Reading a Small Iron-Uptake Protein Through Its Tryptophan

Near the end of this target's chain sits a tryptophan, a broad, flat, greasy side chain that gives a binder a large surface to press against. The target is FeoC, a transcriptional regulator of ferrous iron uptake from the cyanobacterial order Oscillatoriales. The binder is a nanobody, a single antibody domain that usually grips its target with three loops, CDR1, CDR2 and CDR3. Every structure and every outcome below is a computer prediction; nothing here has been tested in an assay.

Target sequence: MILRELQGYLAEHRSVSLADLVNHFHCDRDLLRLMLKKLIRKGRVQQLPCGQRCGDCHHCDPDQFEWYQFIP

Starting nanobody: EVQLVESGGGLVQAGGSLGLSCSASGLISSIHLTGWYRQAPGKQREFVARIFSGGGTDYADTVKGRFTISRDNAKNTVYLQMNSLKPEDTAVYYCSSYLRPPERYWGQGTLVTVSS

This is the structural model for those sequences.
Amino acid sequence: MILRELQGYLAEHRSVSLADLVNHFHCDRDLLRLMLKKLIRKGRVQQLPCGQRCGDCHHCDPDQFEWYQFIP
Amino acid sequence: EVQLVESGGGLVQAGGSLGLSCSASGLISSIHLTGWYRQAPGKQREFVARIFSGGGTDYADTVKGRFTISRDNAKNTVYLQMNSLKPEDTAVYYCSSYLRPPERYWGQGTLVTVSS
């Protein structure tokens, strides 16, 4: 998986979680985070603030709480 | 105001089938990562199934092969088809979705009772 593919996926979906990216790319989450940092430095992607807690499941899947948004 | 509303719960005999739906209402552009959870009396809420933004799915081992999650993006609705139901599937089923990421929304729950 290359950086252009990650950027294109975010452009298509606009907002995605890390869990979405792991599921789609079958890629290590630390590698995805490194690639996302590059896109953030380039101004193409931003990380959204941590979401509000909704019930008792906030600890179940930490990847569902990391959200990224494409900057057109 | 944006809400999630579950429907389709009820009483069903063991071995039977039941379809649940979870609809988003209000002004939203799309639904994102969406899942079903359930809570039996005296137990903690547990994961059942989820559908990712890209359409991939994931299931708890206890329901794999019996339950199917699907999505209709035009209706902003997610479905859970439950087949081969067992008494241990009795629970309140909750829908959860990231309707305005990063915010997670929960439905009110719908009761499913499976009788022997």

Numbers simply count along each chain as shown, so they need not match standard antibody numbering. The tryptophan is the target's W67. In the starting model, the binder's H32 and L33 from CDR1 and Y98, P101 and P102 from CDR3 all lie against it. CDR2 works elsewhere: the binder's F52 covers the target's A19, D20 and N23, while S53 hydrogen-bonds to D20. Each round below changes the best design so far, and a change is kept only if the prediction improves.

1. What happens when the tyrosine in CDR3 becomes an acid, Y98D? The calculation strongly disfavors it. Y98 had packed on the target's Q64 and W67, and its side chain had hydrogen-bonded to the backbone of Q64. With D98 the model finds no placement it trusts, so no new contacts can be read. A likely reason is that a small, charged side chain cannot replace an aromatic ring against W67.

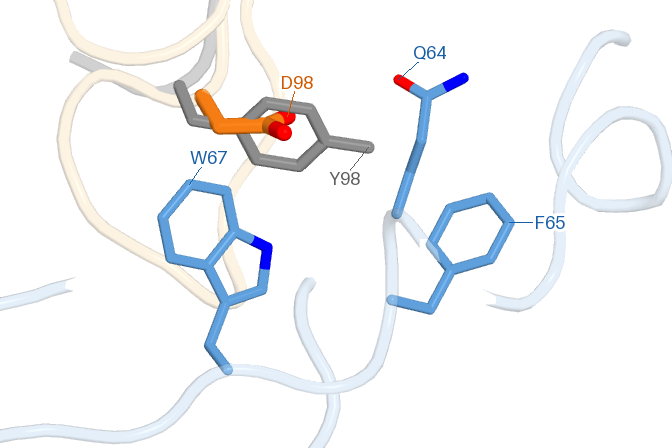
Y98D beside the target's Q64, F65 and W67, with the old side chain in gray, the new one in orange and the target's residues in blue. Dashes in these pictures mark polar contacts in a single prediction; the text follows the consensus of the predictions, so the two can differ.

2. Can two neighbors of the tryptophan change together, L33F in CDR1 and Y98R in CDR3? This pair is predicted to destabilize the complex severely. L33 and Y98 had both packed on the target's Q64 and W67, and the variant has no dependable pose to show what replaces them. Arginine is charged and lacks tyrosine's ring, which may hurt, but the pair does not show which mutation does the damage.

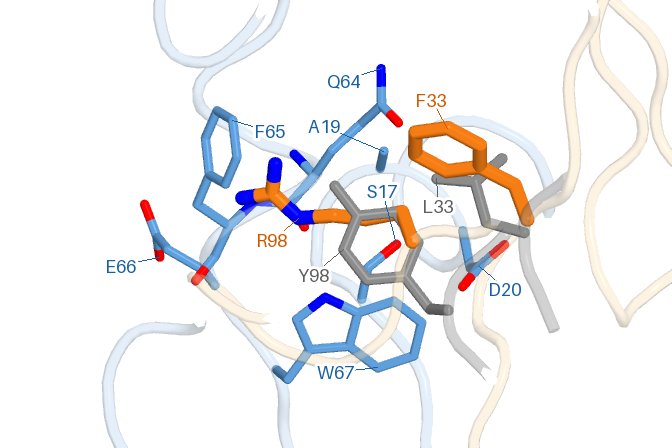
L33F and Y98R laid onto the earlier pose, near the target's S17, A19, D20, Q64, F65, E66 and W67.

3. Does the arginine at the start of CDR2 matter, if R50S trims it to a serine? The answer is a heavy predicted loss. In the model R50 only grazed the target's D61 and Q64, and S50 yields no reliable binding arrangement. Those light contacts do not fully explain so large a drop, though losing a positive charge near the acidic D61 may contribute.

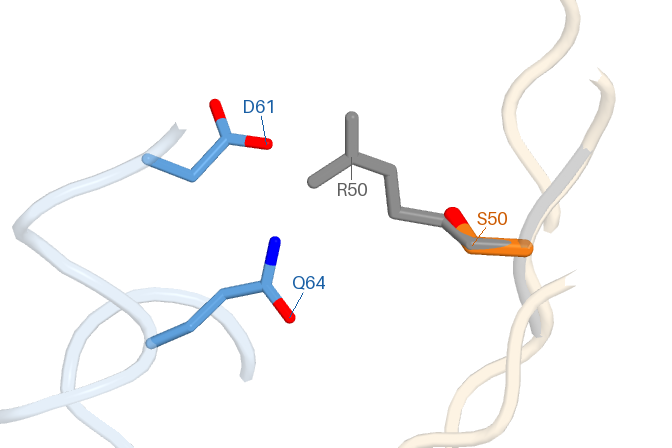
R50S laid onto the earlier pose, with the target's D61 and Q64.

4. What if a CDR2 glycine gains a long side chain while a CDR3 arginine loses its charge, G54M/R104L? The calculation disfavors the pair plainly, though less severely than the rounds above. G54 had lightly touched the target's Y9 and H13, and R104 had skimmed C54, Q64 and F65. The model cannot place the variant with confidence. Added bulk at 54 and lost charge at 104 are both plausible causes, and this round cannot separate them.

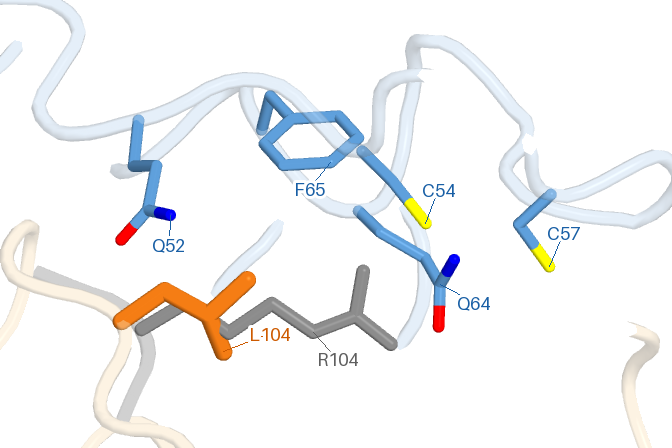
R104L near the target's Q52, C54, C57, Q64 and F65.

5. And a greasy side chain at the CDR2 glycine alone, G54L? It is strongly disfavored. Here the loss belongs to one position: G54 had made only slight contact with the target's Y9 and H13, and L54 leaves the model without a trustworthy pose. Glycine has no side chain beyond a hydrogen, so leucine's extra bulk may simply not fit.

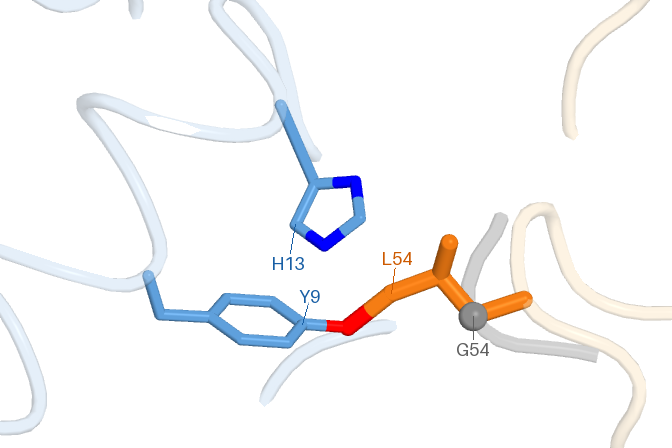
G54L with the target's Y9 and H13.

6. Would gentler swaps be tolerated, R50K in CDR2 with Y98L in CDR3? Together they are predicted to weaken binding greatly. R50 had brushed the target's D61 and Q64, while Y98 had packed on Q64 and W67 and bonded to the backbone of Q64. None of this can be traced in the variant, whose pose is uncertain. Lysine keeps the positive charge, so charge loss at 50 cannot be the reason here; leucine does give up tyrosine's ring and polar group, but the two effects remain tangled.

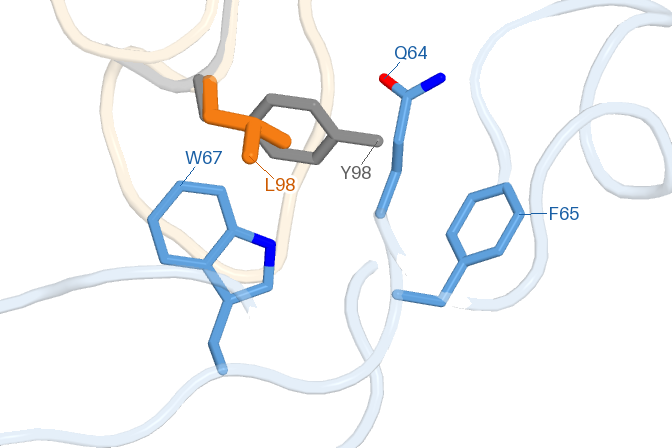
Y98L laid onto the earlier pose, with the target's Q64, F65 and W67.

7. How does the interface cope when two aromatic side chains shrink at once, F52S in CDR2 and Y98G in CDR3? Very poorly, by the calculation. F52 had covered the target's A19, D20 and N23, and Y98 had packed on Q64 and W67. The model no longer settles on a convincing interface. Losing two large contact surfaces is a reasonable explanation, though neither loss is isolated.

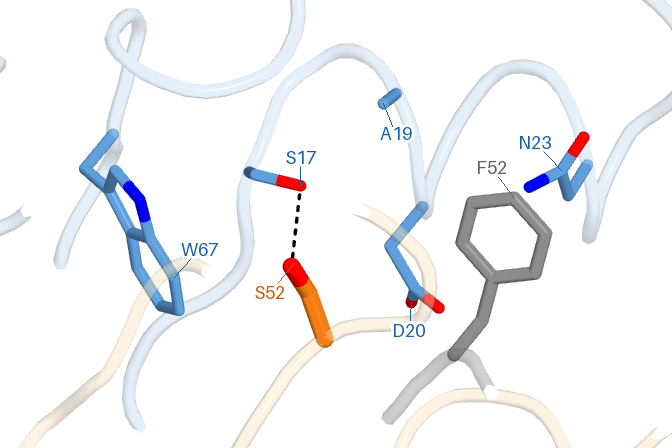
F52S near the target's S17, A19, D20, N23 and W67.

8. Can CDR2 take an acid while CDR3 takes a larger aromatic, S53E/Y98W? The pair is strongly disfavored. S53 had hydrogen-bonded to the target's D20 through both its backbone and its side chain, and Y98 had packed on Q64 and W67. The new pose is too uncertain to read. Glutamate would bring a negative charge toward the acidic D20, a likely problem, but W98 may share the blame.

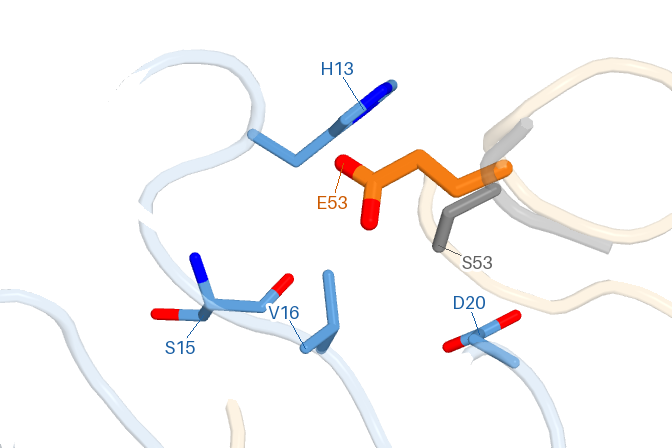
S53E laid onto the earlier pose, with the target's H13, S15, V16 and D20.

9. What does the CDR1 leucine do when it alone becomes an aromatic, L33F? The predicted loss is large, and this time only one mutation can be responsible. L33 had packed on the target's Q64 and W67; F33 gives no credible pose. Phenylalanine is just as greasy but larger, so the space around this position may be too tight for a ring.

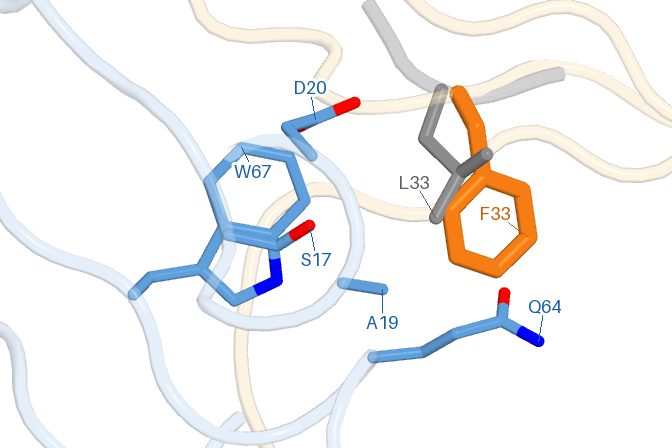
L33F laid onto the earlier pose, near the target's S17, A19, D20, Q64 and W67.

10. What about two positions at the edges, G56I in CDR2 and E103R in CDR3? The calculation marks the pair down heavily. G56 had only touched the target's N23 in passing, and E103 had no lasting contact with the target at all. The variant cannot be placed reliably. Such sparse contacts do not explain the size of the loss, and nothing here says which mutation matters more.

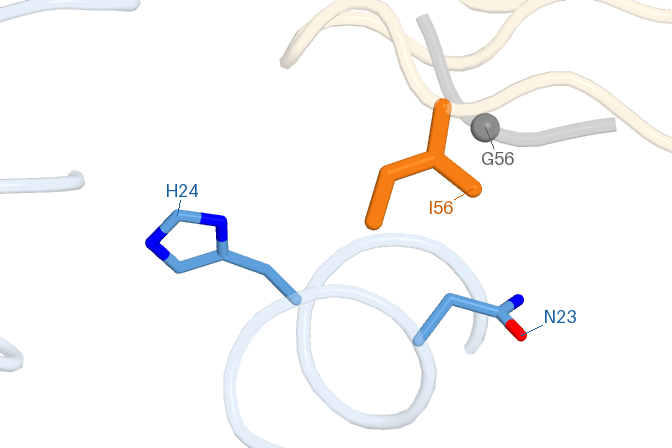
G56I with the target's N23 and H24.

11. Could a bigger ring in CDR1 work alongside a change in CDR3, H32W/R104H? This combination is predicted to destabilize the complex strongly. H32 had packed on the target's W67 and used its side chain to hydrogen-bond to the backbone of S15, while R104 had grazed C54, Q64 and F65. No firm pose emerges for the pair. Tryptophan's greater size may be hard to accommodate at 32, but R104H changes too, so the cause stays open.

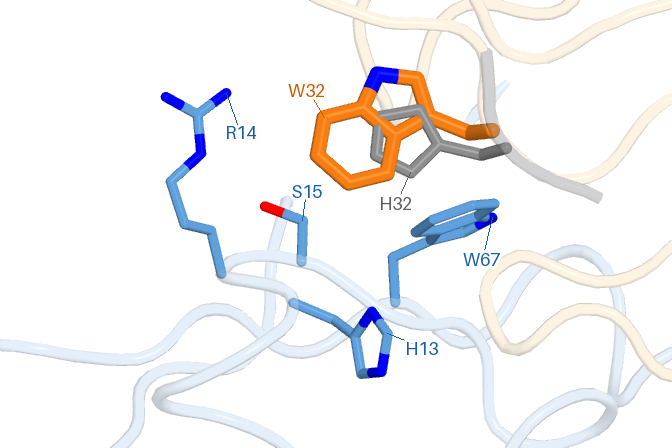
H32W beside the target's H13, R14, S15 and W67.

12. If a ring is one way to change the CDR1 leucine, what does a smaller side chain do, L33V? It is disfavored, by a plain rather than a drastic margin. This variant does have a readable interface: V33 still packs on the target's W67 but no longer on Q64. Elsewhere S53 now packs on H13, and the backbone of G54 hydrogen-bonds to Y9. Those gains do not make up the difference, perhaps because valine is smaller and covers less of the target.

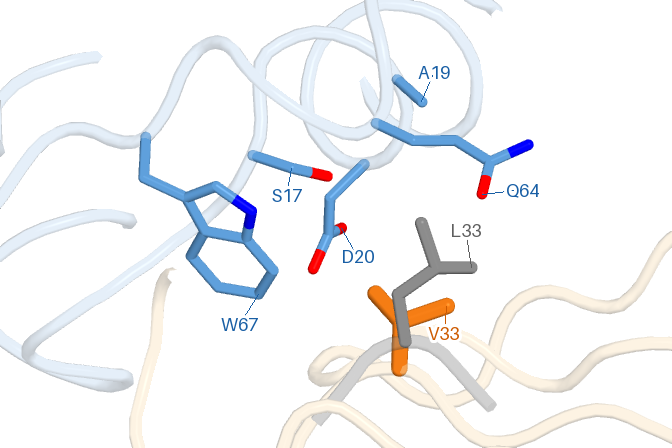
L33V near the target's S17, A19, D20, Q64 and W67.

13. Does CDR2 need its aromatic, or will a polar chain do, F52Q? The calculation strongly disfavors glutamine. F52 had lain over the target's A19, D20 and N23, and Q52 leaves no interface the model stands behind. Because this mutation is alone, the loss belongs to position 52. Glutamine has no ring and is less greasy, which probably makes it a weaker cover for this patch.

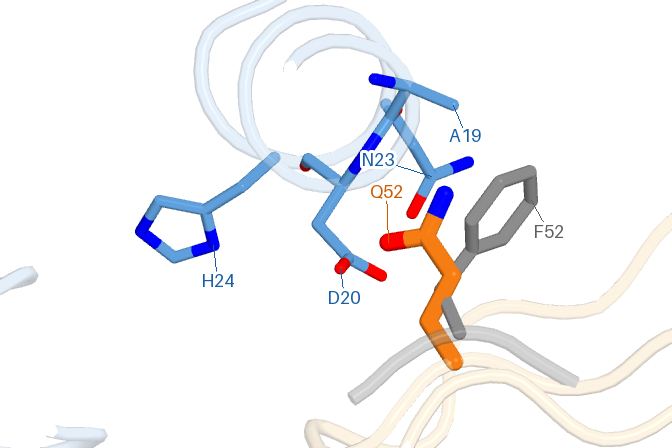
F52Q laid onto the earlier pose, with the target's A19, D20, N23 and H24.

14. What if the CDR2 serine becomes a long, positive side chain, S53R? The prediction is essentially unchanged, so the best design so far stays in place. The backbone hydrogen bond to the target's D20 survives. The serine side chain's own bond to D20 goes, and R53 instead packs on H13 and D20. A positive charge beside an acid is a sensible match, and it may offset what was lost.

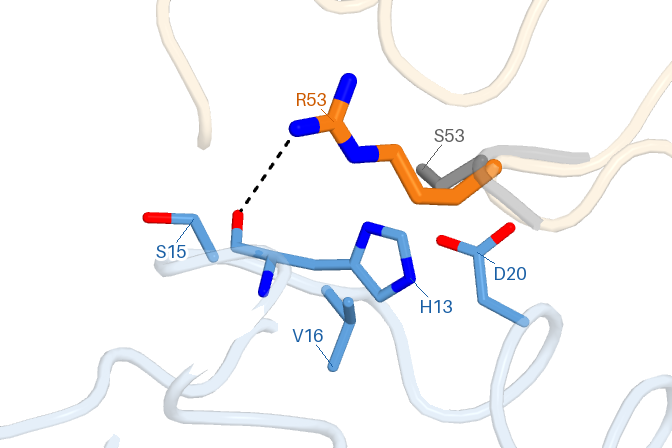
S53R with the target's H13, S15, V16 and D20.

15. Can one added hydroxyl make a difference in CDR2, F52Y? The calculation favors it, and Y52 is carried forward in the new best design. Y52 packs on the same target residues as F52 did, A19, D20 and N23, while P102 in CDR3 loses its packing on P49. The listed contacts therefore don't account for the gain. Tyrosine keeps the ring and adds a polar group, which may suit a patch containing D20 and N23.

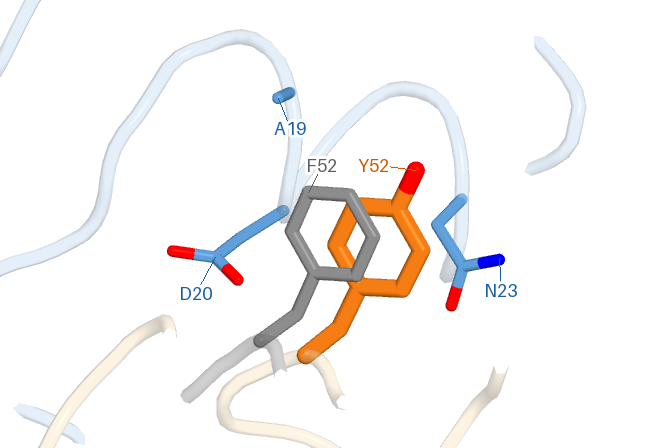
F52Y over the target's A19, D20 and N23.

16. With Y52 in place, what happens when both neighbors of the tryptophan change, L33I/Y98H? The pair is strongly favored, and both mutations join Y52 in the new best design. In the previous model L33 only skimmed the target's S17, A19, D20 and W67, and Y98 packed on W67. Now I33 packs on Q64 and W67, and H98 on Q64, F65 and W67. The binder's Y37 also packs on and hydrogen-bonds to D61, and the side chain of R50 bonds to the backbone of C60. Histidine keeps an aromatic ring in a smaller frame, which may help, but the gain belongs to the pair.

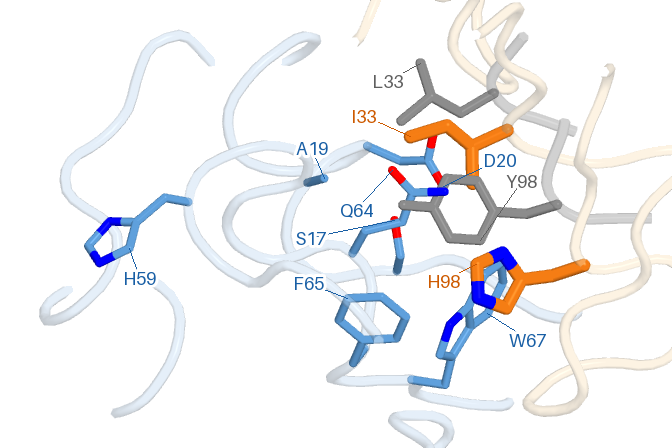
L33I and Y98H near the target's S17, A19, D20, H59, Q64, F65 and W67.

17. Is the hydroxyl in CDR2 still worth having in this new setting, or can Y52F remove it? Removing it is predicted to cost a great deal, so Y52 stays. F52 packs on the target's A19, D20 and N23 exactly as Y52 does, and the contacts again fail to explain the gap. The polar hydroxyl is the only chemical difference, so it probably matters in some way the contact list does not capture.

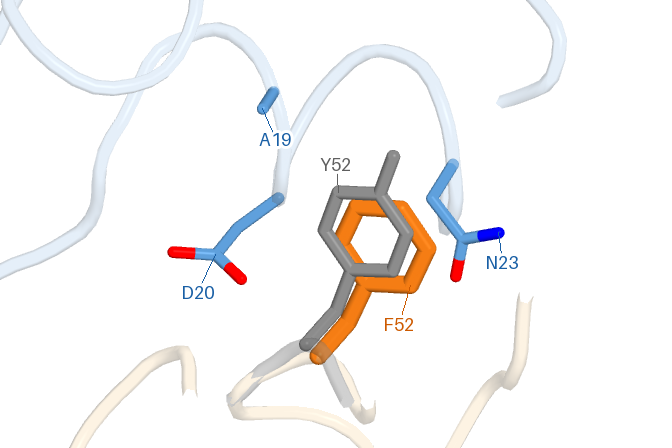
Y52F with the target's A19, D20 and N23.

The best design overall is the one from round 16, carrying L33I, F52Y and Y98H. It is predicted to be far better than the start, with a confidently modelled interface.

Best design: EVQLVESGGGLVQAGGSLGLSCSASGLISSIHITGWYRQAPGKQREFVARIYSGGGTDYADTVKGRFTISRDNAKNTVYLQMNSLKPEDTAVYYCSSHLRPPERYWGQGTLVTVSS

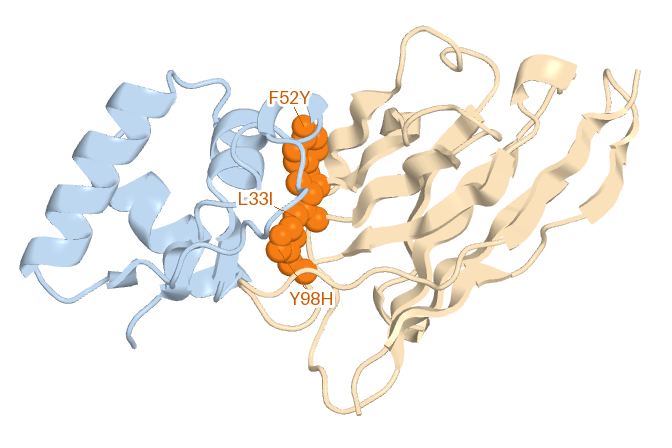
The whole complex, with the target in pale blue, the binder in pale orange and the side chains that differ from the start as orange spheres.

What does this target want from a binder? Above all, the predictions favor a close-fitting cover for W67. At position 33 that means a mid-sized greasy side chain: phenylalanine and valine each lose on their own, while isoleucine wins only alongside H98. At position 98, histidine is the favored choice in that same pairing. Aspartate fails alone; arginine, leucine, glycine and tryptophan fail only in company, so the case against them is weaker. H32, P101 and P102 complete the cover in the model, but the prolines were never varied and H32 changed only once, together with R104.

Over A19, D20 and N23, position 52 favors an aromatic ring with a hydroxyl. Tyrosine beats phenylalanine in two different settings, and glutamine fails. Beside D20, position 53 accepts a small polar serine or a positive arginine about equally; an acid looks risky there, though it was tried only with another mutation.

The target's D56 and D61 call for positive charge. In the best design R50 and R104 both form salt bridges with D61, and R104 reaches D56 as well. Replacing R50 with serine is costly, while R104 was changed only in pairs. Finally, the predictions favor keeping G54 small near Y9 and H13, since leucine alone is heavily penalized. Positions 56 and 103 remain unresolved, because they changed only together.